Binding a Helical Transcriptional Regulator Domain with a Minibinder

The surface covered by this binder is mostly greasy. Several methionines line one face of a target helix, a leucine and proline patch lies beyond it, and a short polar loop and the edge of another helix complete the site. The target is a transcriptional regulator domain protein from the Acinetobacter calcoaceticus/baumannii complex, and the sequence shown may be one domain of it. The structures and binding effects described here are computed predictions, not measurements.

Target sequence: MGSLYEYFKNKEEIYDAMNHYFVSEILDMIKELTPTILELELEPVIEMIFYTFSDLLKKNNDRYLTVLRYAGELQYDKYIPKIEQALMEVIMKYMMHNPKYLKINNLPVITYICINSGIFNVARHLILPNPFISFDEMVQGLTTMIMSYINTEMAKSEDQS

The binder is a minibinder of 92 residues.

Starting binder sequence: RRRARRRIRRILRRLARRRRRRRGHHGHHDDDDMDIIANLAFFLYFLVNGGFPSISPSTMERLLDLLAEIVDSEDFDEDLINRFIELFRRVL

A model of the two together, with the target as the first chain:
């Protein structure tokens, strides 16, 4: 006695559980990285985060690609903010350990743009079956963009001081 | 609780008024100092609104007290800022 609604509901519940597990592994990865990154320069930190995420996805085969491809509006609103919060926590820890960055002008804007751009580009690259650029090329481009933005805002602060 | 959210919003409004005043008069080292304070306030705002239940109410109140004192100081008080950073590190 199954109905189309019961089938569809159970499929949504399965994807929700897979998303929850996937996000939990990302959050654990971020926590495990944090002690290592506090002493590093910023550019290696950005690259390390991206490549550690890549390694996590490779270990789990294509299971997480299935999750990303079927993630609906409901699951996006539920889980992406948790990743945003975890990345913001890493940024706060890094900045408190490296206070020279606390003088950056417009830090709330920079962090918002960089976090959301990073999440979107990684997710988009993983969903596409034949992406135009390699993961390495995408990481290098994002890292350059983020570092250029930060260096520009640091230079503005120094000029204004 | 909702008390911490009210307190941080009040501190942010006071900081915004202070920043407008300084923009109108001098722009030298004061801009760097105000950016540091604004960024610390942003981080505490994020912490208050991010739902970190592991932070005790007394620790949150201590962070809010320090930030209020930093914002209320006419001069850039490096000792207060360092104490805020140290306490913030322990929370994270």
């Amino acid at each position: 006695m199954g109905s189309l609604y019961e089938y569809f509901k159970n499929k949504e519940e399965i994807y929700d559980a897979m998303n929850h597990y996937f996000v939990s592994e990302i959050l654990d990865m971020i926590k495990e990285l944090t002690p290592t990154i506090l002493e590093l320069e910023l550019e290696p930190v950005i690259e390390m985060i991206f490549y550690t995420f890549s390694d996590l996805l490779k270990k789990n085969n294509d299971r997480y690609l299935t999750v990303l491809r079927y993630a609906g509006e409901l699951q996006y609103d539920k889980y992406i903010p948790k990743i945003e919060q975890a990345l913001m926590e890493v940024i706060m820890k890094y900045m408190m350990h490296n206070p020279k960055y606390l003088k950056i002008n417009n830090l709330p804007v920079i962090t918002y743009i960089c976090i959301n751009s990073g999440i979107f580009n990684v997710a988009r690259h993983l969903i596409l079956p034949n992406p135009f650029i390699s993961f390495d090329e995408m990481v290098q481009g994002l890292t350059t963009m983020i570092m250029s933005y930060i260096n520009t805002e640091m230079a503005k602060s120094e000029d204004q001081s | 609780r909702r008390r911490a959210r009210r307190r941080i919003r009040r501190i942010l409004r006071r900081l915004a008024r202070r920043r407008r005043r300084r923009r109108g008069h001098h722009g030298h080292h004061d801009d760097d100092d105000m950016d540091i304070i604004a960024n610390l306030a942003f981080f505490l705002y994020f912490l208050v609104n991010g739902g970190f239940p592991s932070i005790s109410p007394s620790t949150m109140e201590r962070l809010l007290d320090l930030l209020a004192e930093i914002v209320d100081s006419e001069d850039f008080d490096e000792d207060l800022i360092n104490r805020f950073i140290e306490l913030f590190r322990r929370v994270l």

On the target, the methionine face comprises M88, M92, M95 and M96, flanked by Q85, E89, K93 and H97. L102, L107 and P108 form the neighboring greasy patch, K103, I104 and N105 the loop, and K156 and S157 the far edge. In the starting model, the binder's second helix supplied most of the contacts. Its F42, F43 and F46 lay against the target's methionines, L40 sat against M96 and L102, and I36 against L102 and K103. The side chain of N39 hydrogen-bonded to the backbone of target L102 and I104. From the binder's fourth helix came I85, F88 and R89, and L92 followed at the chain's end. This design was the first baseline.

The first variant carried two substitutions, L40A in the second helix and F52S in the loop after it. Annotated in brief, it was probably a neutral change, so the baseline stayed. L40 had touched target M96 and L102, and A40 held no steady contact. F52 had covered target Q85 and E89, while S52 kept only a slight touch on E89. The contacts do not explain why so much lost packing cost so little, though binder L47 newly reached E89.

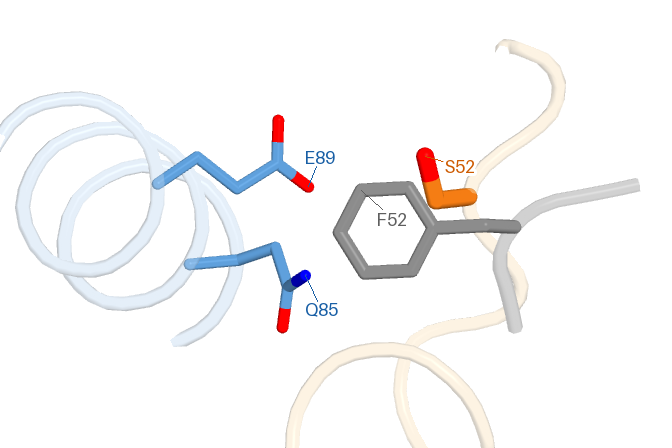
Close-up of the F52S substitution, with the old side chain in gray, the new one in orange, and target residues Q85 and E89 in blue. Dashes in these pictures mark polar contacts in a single prediction; the text follows the consensus of the predictions, so the two can differ.

The next variant made a single substitution, F88M, in the binder's fourth helix. It was expected to strengthen the complex with the target, and it became the baseline. F88 had rested on target M92 and M96; the binder's new M88 kept only M96. The gain therefore did not come from a longer list of contacts. One possible reason is that a flexible, greasy methionine suits a methionine-lined surface better than a rigid ring.

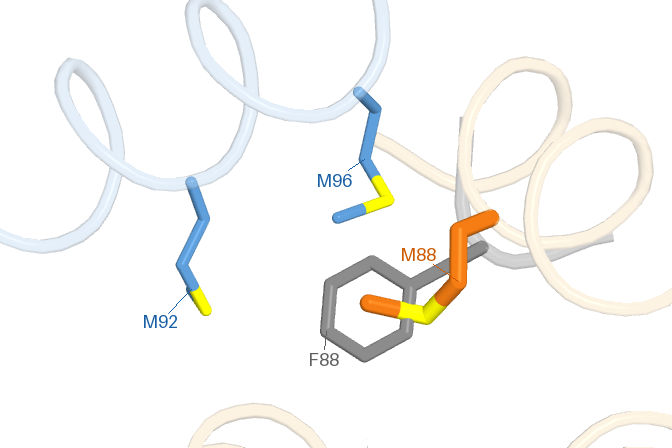
Close-up of the F88M substitution beside target residues M92 and M96.

F42R and L92S were then introduced together. For the binder in complex with the target, this variant was predicted to be an affinity-reducing change, and it was set aside. F42 had bridged target M88 and P108, but R42 kept only P108. L92 had packed on target M92 and K93 and made a backbone hydrogen bond to K93; S92 barely reached K93. The whole pose shifted, and F43 lost target M95 and M96. Putting a charged and a small polar side chain where greasy ones had been probably hurt, although the pair does not show which mattered more.

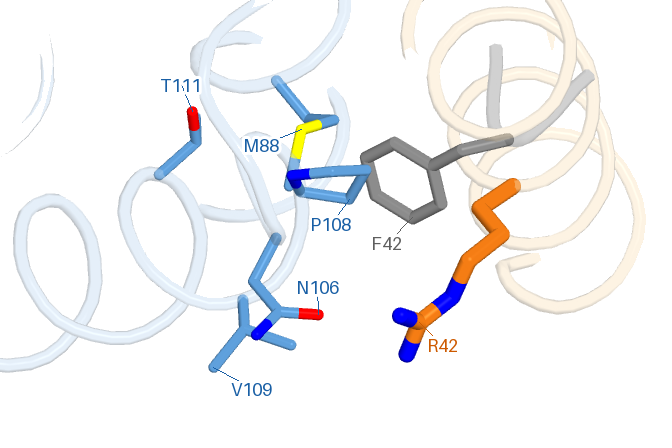
Close-up of the F42R substitution with target residues M88, N106, P108, V109 and T111.

D32A, at the start of the second helix, was paired with L92I at the chain's end. As for this pair, the binder ended up binding better by prediction, and both substitutions were carried forward. D32 had packed on target S157, and A32 made only light touches on K103, S157 and S161. I92 kept the packing on target M92 and K93 but lost the backbone hydrogen bond to K93. Nearby, H28 and H29 formed backbone-to-backbone hydrogen bonds with target S161 and Q160. Those new bonds may have helped, but the two substitutions cannot be credited separately.

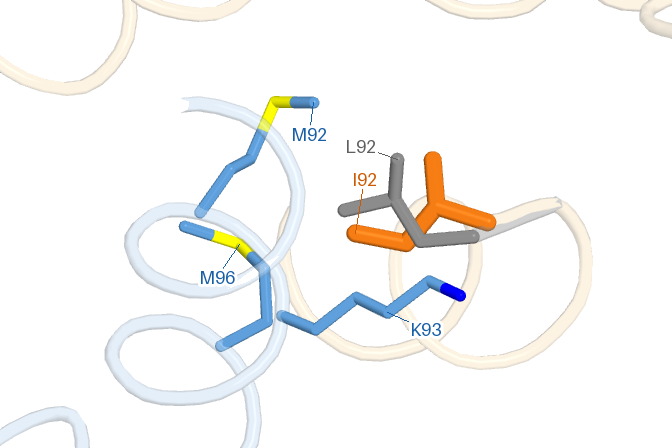
Close-up of the L92I substitution with target residues M92, K93 and M96.

Another double variant joined D31H, in the loop before the second helix, to N39L within it. It was annotated as probably a much worse binder, and the baseline was kept. D31 had packed on target Q160. The side chain of N39 had hydrogen-bonded to the backbone of target L102 and I104, with packing on L107. The variant's modelled placement was too uncertain for its new contacts to be read. Leucine cannot make the hydrogen bonds of asparagine's side chain, which is a likely part of the loss, though D31H was present too.

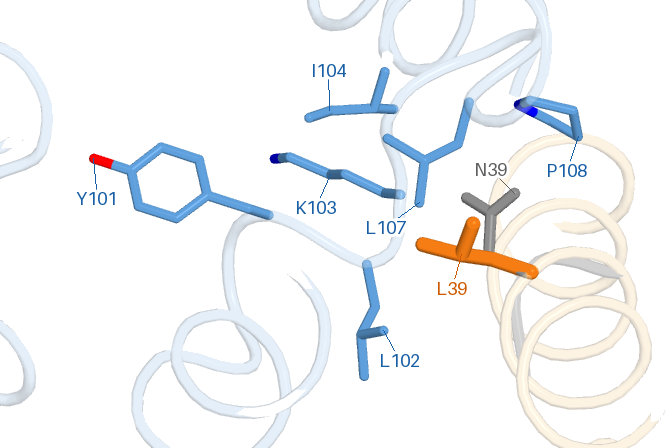
Close-up of the N39L substitution, with the variant laid onto the earlier design's pose, near target residues Y101, L102, K103, I104, L107 and P108.

D31E tested position 31 alone. It was expected to leave the complex with the target about unchanged, and the baseline stood. E31 still packed on target Q160, as D31 had, and kept the negative charge. The backbone hydrogen bonds from H28 and H29 to the target disappeared, yet the predicted binding hardly moved. Those bonds may therefore contribute little.

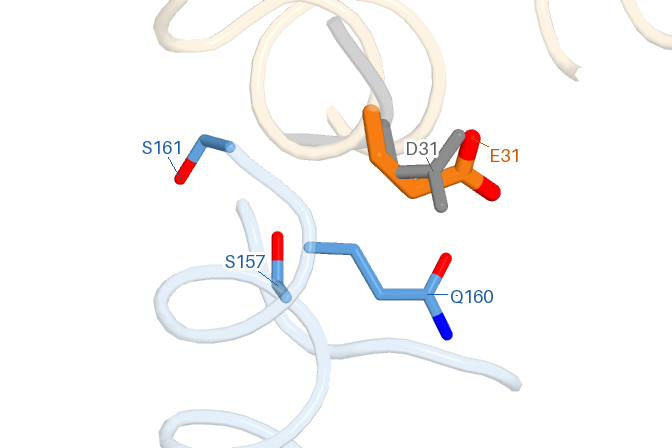
Close-up of the D31E substitution with target residues S157, Q160 and S161.

D31G removed the side chain at the same position. For the binder in complex with the target, it was predicted to be an affinity-neutral change and was not adopted. G31 only grazed target S157, whereas D31 had packed on Q160. The H28 and H29 backbone bonds were again absent. Since neither a longer acid nor no side chain at all made a clear difference, the contact with Q160 appears dispensable.

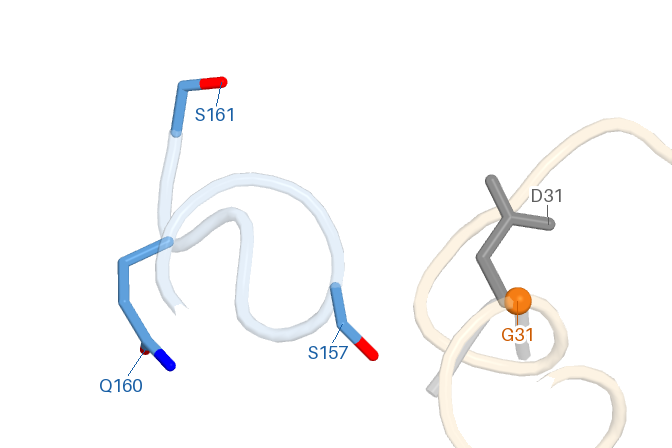
Close-up of the D31G substitution with target residues S157, Q160 and S161.

G24R, at the end of the first helix, came with D30T in the following loop. As for this pair, the binder ended up binding about as well as before by prediction, and the baseline was unchanged. Neither position had steady contact with the target before or after. The H28 and H29 backbone bonds were lost once more. Substitutions this far from the target's surface would plausibly have little direct effect.

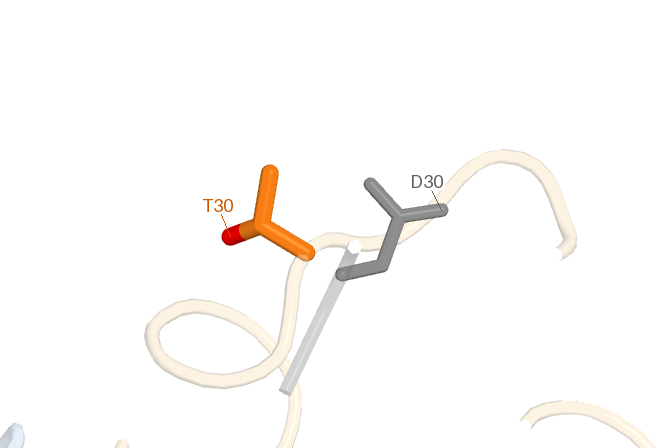
Close-up of the D30T substitution, where no target residue is close enough to be drawn.

L47F and F52V changed two neighboring greasy positions. The variant was annotated as probably a worse binder, and it was not kept. L47 had packed on target M92, but F47 found no steady contact. F52 had covered target E89, M92 and K93, and V52 only brushed Q85, E89 and M92. The larger ring at position 47 probably did not fit where leucine had, while the smaller V52 covered less. The two effects remain entangled.

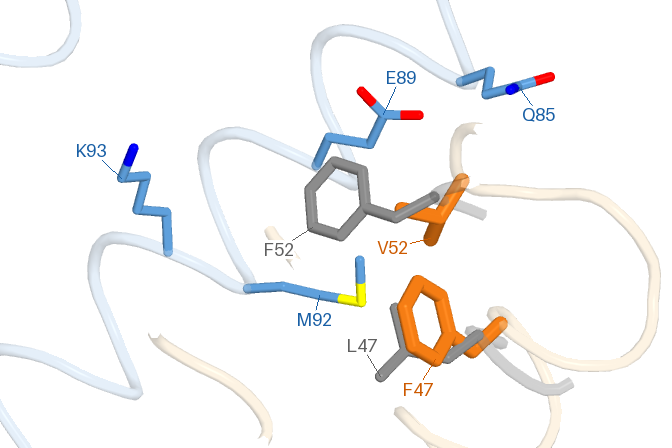
Close-up of the F52V and L47F substitutions with target residues Q85, E89, M92 and K93.

I36D and F46R put charged side chains at two greasy positions of the second helix. Together they were expected to weaken the complex with the target greatly, and the baseline stayed. D36 kept target L102, and its side chain gained a hydrogen bond to the backbone of K103. R46 hydrogen-bonded to target Q85 and still packed on M88 and M92, but lost E89. The new polar bonds evidently did not compensate in the prediction, perhaps because charge is costly to bury against leucine and methionine. Neither substitution can be blamed alone.

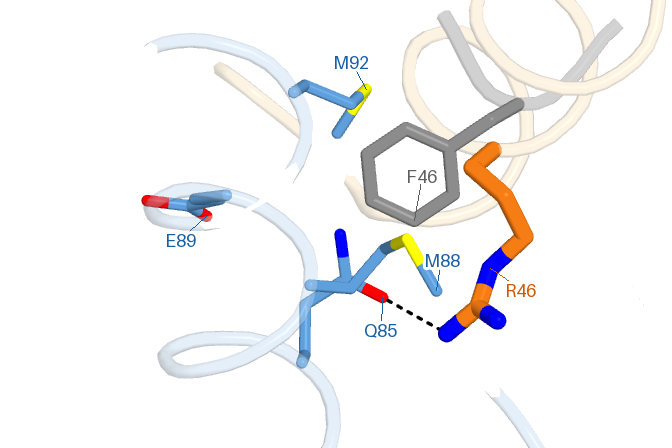
Close-up of the F46R substitution with target residues Q85, M88, E89 and M92.

H25F, in the loop, was combined with D35A, in the second helix. For the binder in complex with the target, the pair was predicted to be an affinity-enhancing change, and it became the baseline. Residue 25 had no steady target contact as either histidine or phenylalanine. D35 had packed on target K103 and hydrogen-bonded to S157; A35 kept only the K103 packing. The loop rearranged: the side chain of H29 now bonded to the backbone of target K156, and the backbone of D30 bonded to N105. These new contacts may account for the gain, but which substitution produced them is unresolved.

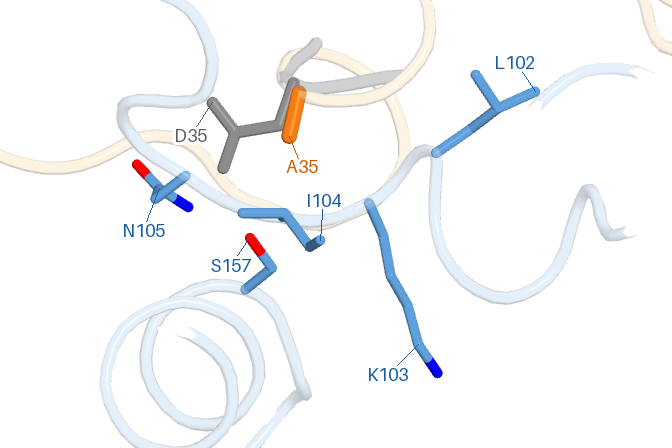
Close-up of the D35A substitution with target residues L102, K103, I104, N105 and S157.

I36T changed one residue in the second helix. As for I36T, the binder ended up binding about as well as before by prediction, so I36 was retained. I36 had packed on target L102 and K103, and T36 held only L102. The backbone bond between A32 and target S157 was lost as well. Threonine is close to isoleucine in shape, which may be why the exchange was tolerated.

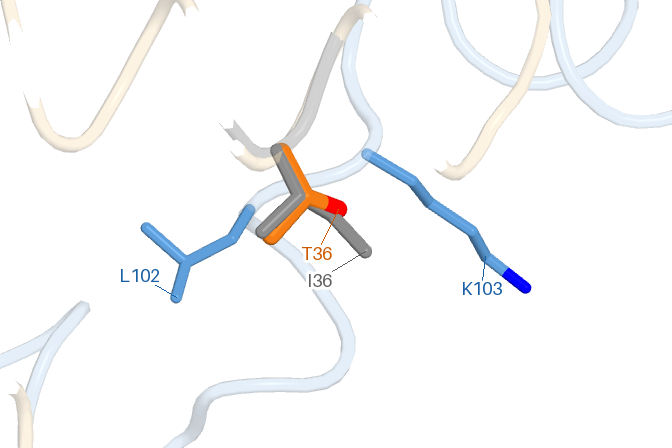
Close-up of the I36T substitution with target residues L102 and K103.

The same I36T was then joined by F52A in the loop. This variant was annotated as probably a neutral change, and neither substitution was carried forward. T36 again kept target L102 and lost K103. A52 had no steady contact, where F52 had covered target E89, M92 and K93. F43 gained packing on target I91, which may have offset part of that loss.

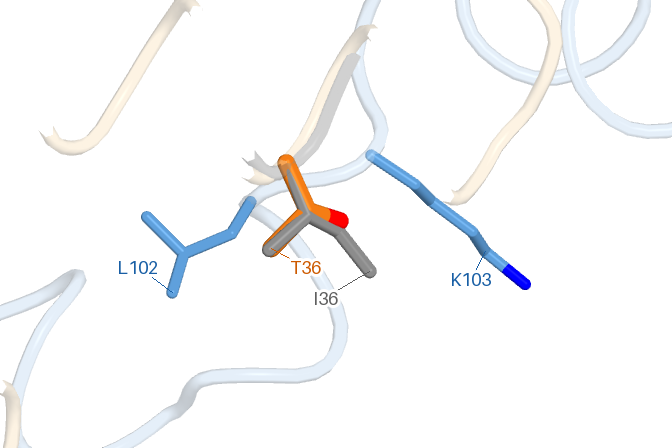
Close-up of the I36T substitution, made here alongside F52A, with target residues L102 and K103.

R89W replaced an arginine in the fourth helix. It was expected to weaken the complex with the target, and the baseline kept R89. The arginine's side chain had hydrogen-bonded to the backbone of target M96 while packing on M96 and H97. W89 packed on more of the target, namely L38, K93, M96 and H97, but lost that hydrogen bond. The wider contact apparently did not make up for it.

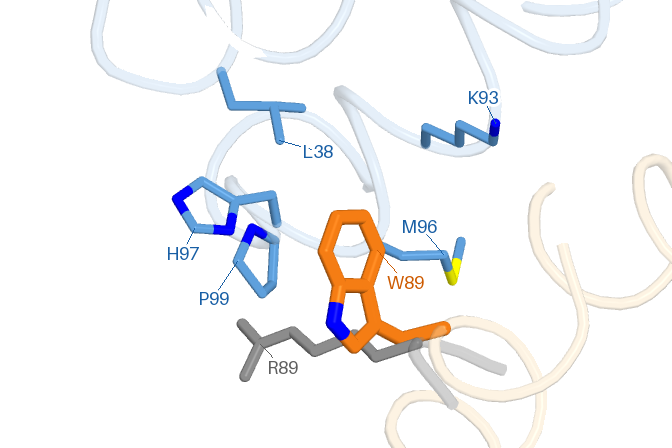
Close-up of the R89W substitution with target residues L38, K93, M96, H97 and P99.

F42M and R89V were introduced together. For the binder in complex with the target, the variant was predicted to be a strongly affinity-reducing change, and it was rejected. M42 kept target P108 but lost M88. V89 packed on target K93 and M96, without arginine's hydrogen bond to the M96 backbone or its packing on H97. H29 also let go of target K156. The loss of arginine's polar reach probably contributed, but the share owed to F42M is unknown.

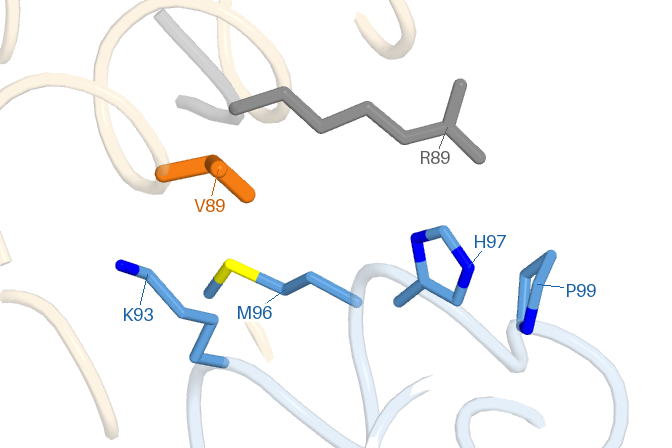
Close-up of the R89V substitution with target residues K93, M96, H97 and P99.

F52L and S54D both fell in the loop after the second helix. As for this pair, the binder ended up binding about as well as before by prediction, and the baseline did not change. F52 had covered target E89, M92 and K93, while L52 kept only E89. Residue 54 had no steady target contact as serine or aspartate. F43 again picked up target I91, which may have softened the loss at position 52.

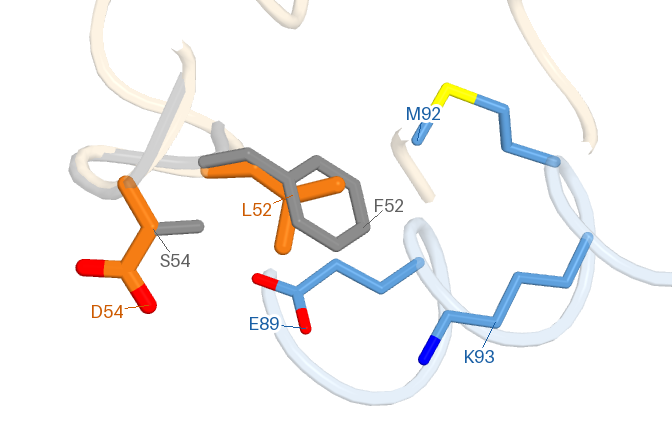
Close-up of the F52L and S54D substitutions with target residues E89, M92 and K93.

F46L in the second helix was paired with I85F in the fourth. The variant was annotated as probably a worse binder, and the baseline stayed. L46 kept target M88 and M92 but lost Q85 and E89. F85 held target M96 and L102 and added P99. Elsewhere, F43 lost target M88 and A32 lost S157. The smaller side chain at position 46 probably left part of the site less covered, though I85F may have disturbed the packing too.

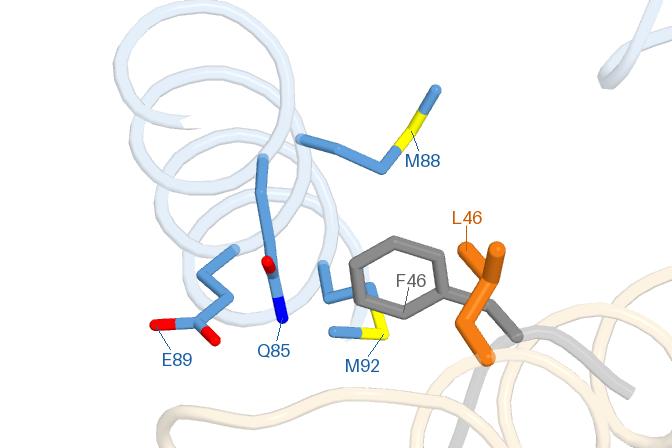
Close-up of the F46L substitution with target residues Q85, M88, E89 and M92.

I36S and I85L changed two isoleucines at once. Together they were expected to weaken the complex with the target greatly, and neither was kept. S36 held target L102 but lost K103, as T36 had. L85 touched the same target residues as I85, M96 and L102. The loop bonds from H29 to target K156 and from D30 to N105 vanished. Serine is smaller and more polar than isoleucine, which may have contributed, but the contacts alone do not account for so large a predicted drop.

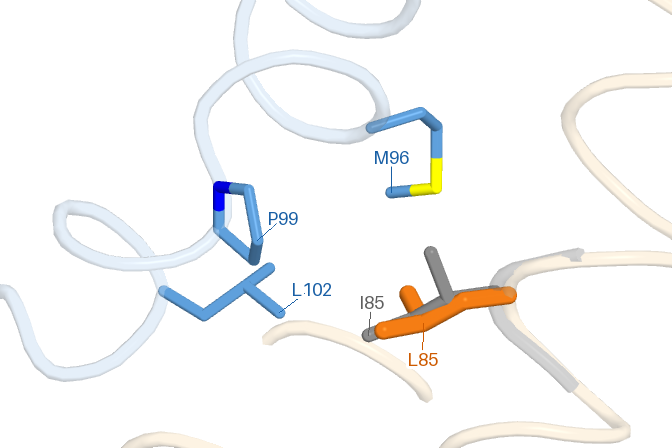
Close-up of the I85L substitution with target residues M96, P99 and L102.

The best design overall was therefore the baseline set by H25F and D35A, which also carried F88M, D32A and L92I. It was predicted to bind far better than the starting design.

Best binder sequence: RRRARRRIRRILRRLARRRRRRRGFHGHHDDADMAIIANLAFFLYFLVNGGFPSISPSTMERLLDLLAEIVDSEDFDEDLINRFIELMRRVI

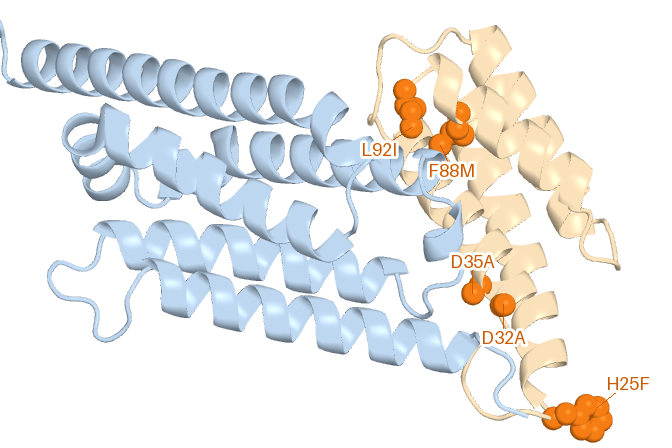
The whole complex, with the target in pale blue, the binder in pale orange, and the side chains that differ from the start as orange spheres.

What this target wants from a binder, as far as the predictions show, is a greasy face with a few well-placed polar groups. The core is the second helix, where F42, F43 and F46 cover the target's methionines and the adjoining leucine and proline patch. The predictions favor keeping phenylalanine at 42 and 46: every variant that changed either was predicted to be worse, although always with a second substitution present. F43 was never changed, so its importance rests on its many contacts alone.

In the fourth helix, position 88 favored methionine over phenylalanine, the clearest single gain. Position 85 is best left as isoleucine, though both alternatives were tested only in pairs. Position 92 appears to want a greasy side chain: isoleucine appeared in an improved pair, serine in a weakened one.

Two polar residues deserve protection. R89 is the better supported, since tryptophan alone was predicted to weaken binding and valine did no better within its pair. N39 reaches the target's backbone and is probably valuable, but its only test was shared with D31H.

Other positions looked more forgiving. Position 36 accepted threonine, whereas aspartate and serine appeared only in much weaker pairs. Position 52 tolerated serine, alanine and leucine in neutral pairs, and the one weakened pair, with valine, also changed L47. Position 31 accepted glutamate or glycine. Alanine at 32 and 35 came with predicted gains, so acids near the target's S157 seem unnecessary, but neither alanine was tested alone.

The predictions therefore favor avoiding charge against the methionine face, replacing R89 with a greasy side chain, and judging a substitution by its number of contacts. F88M lost a contact and was predicted to gain; R89W added contacts and was predicted to lose.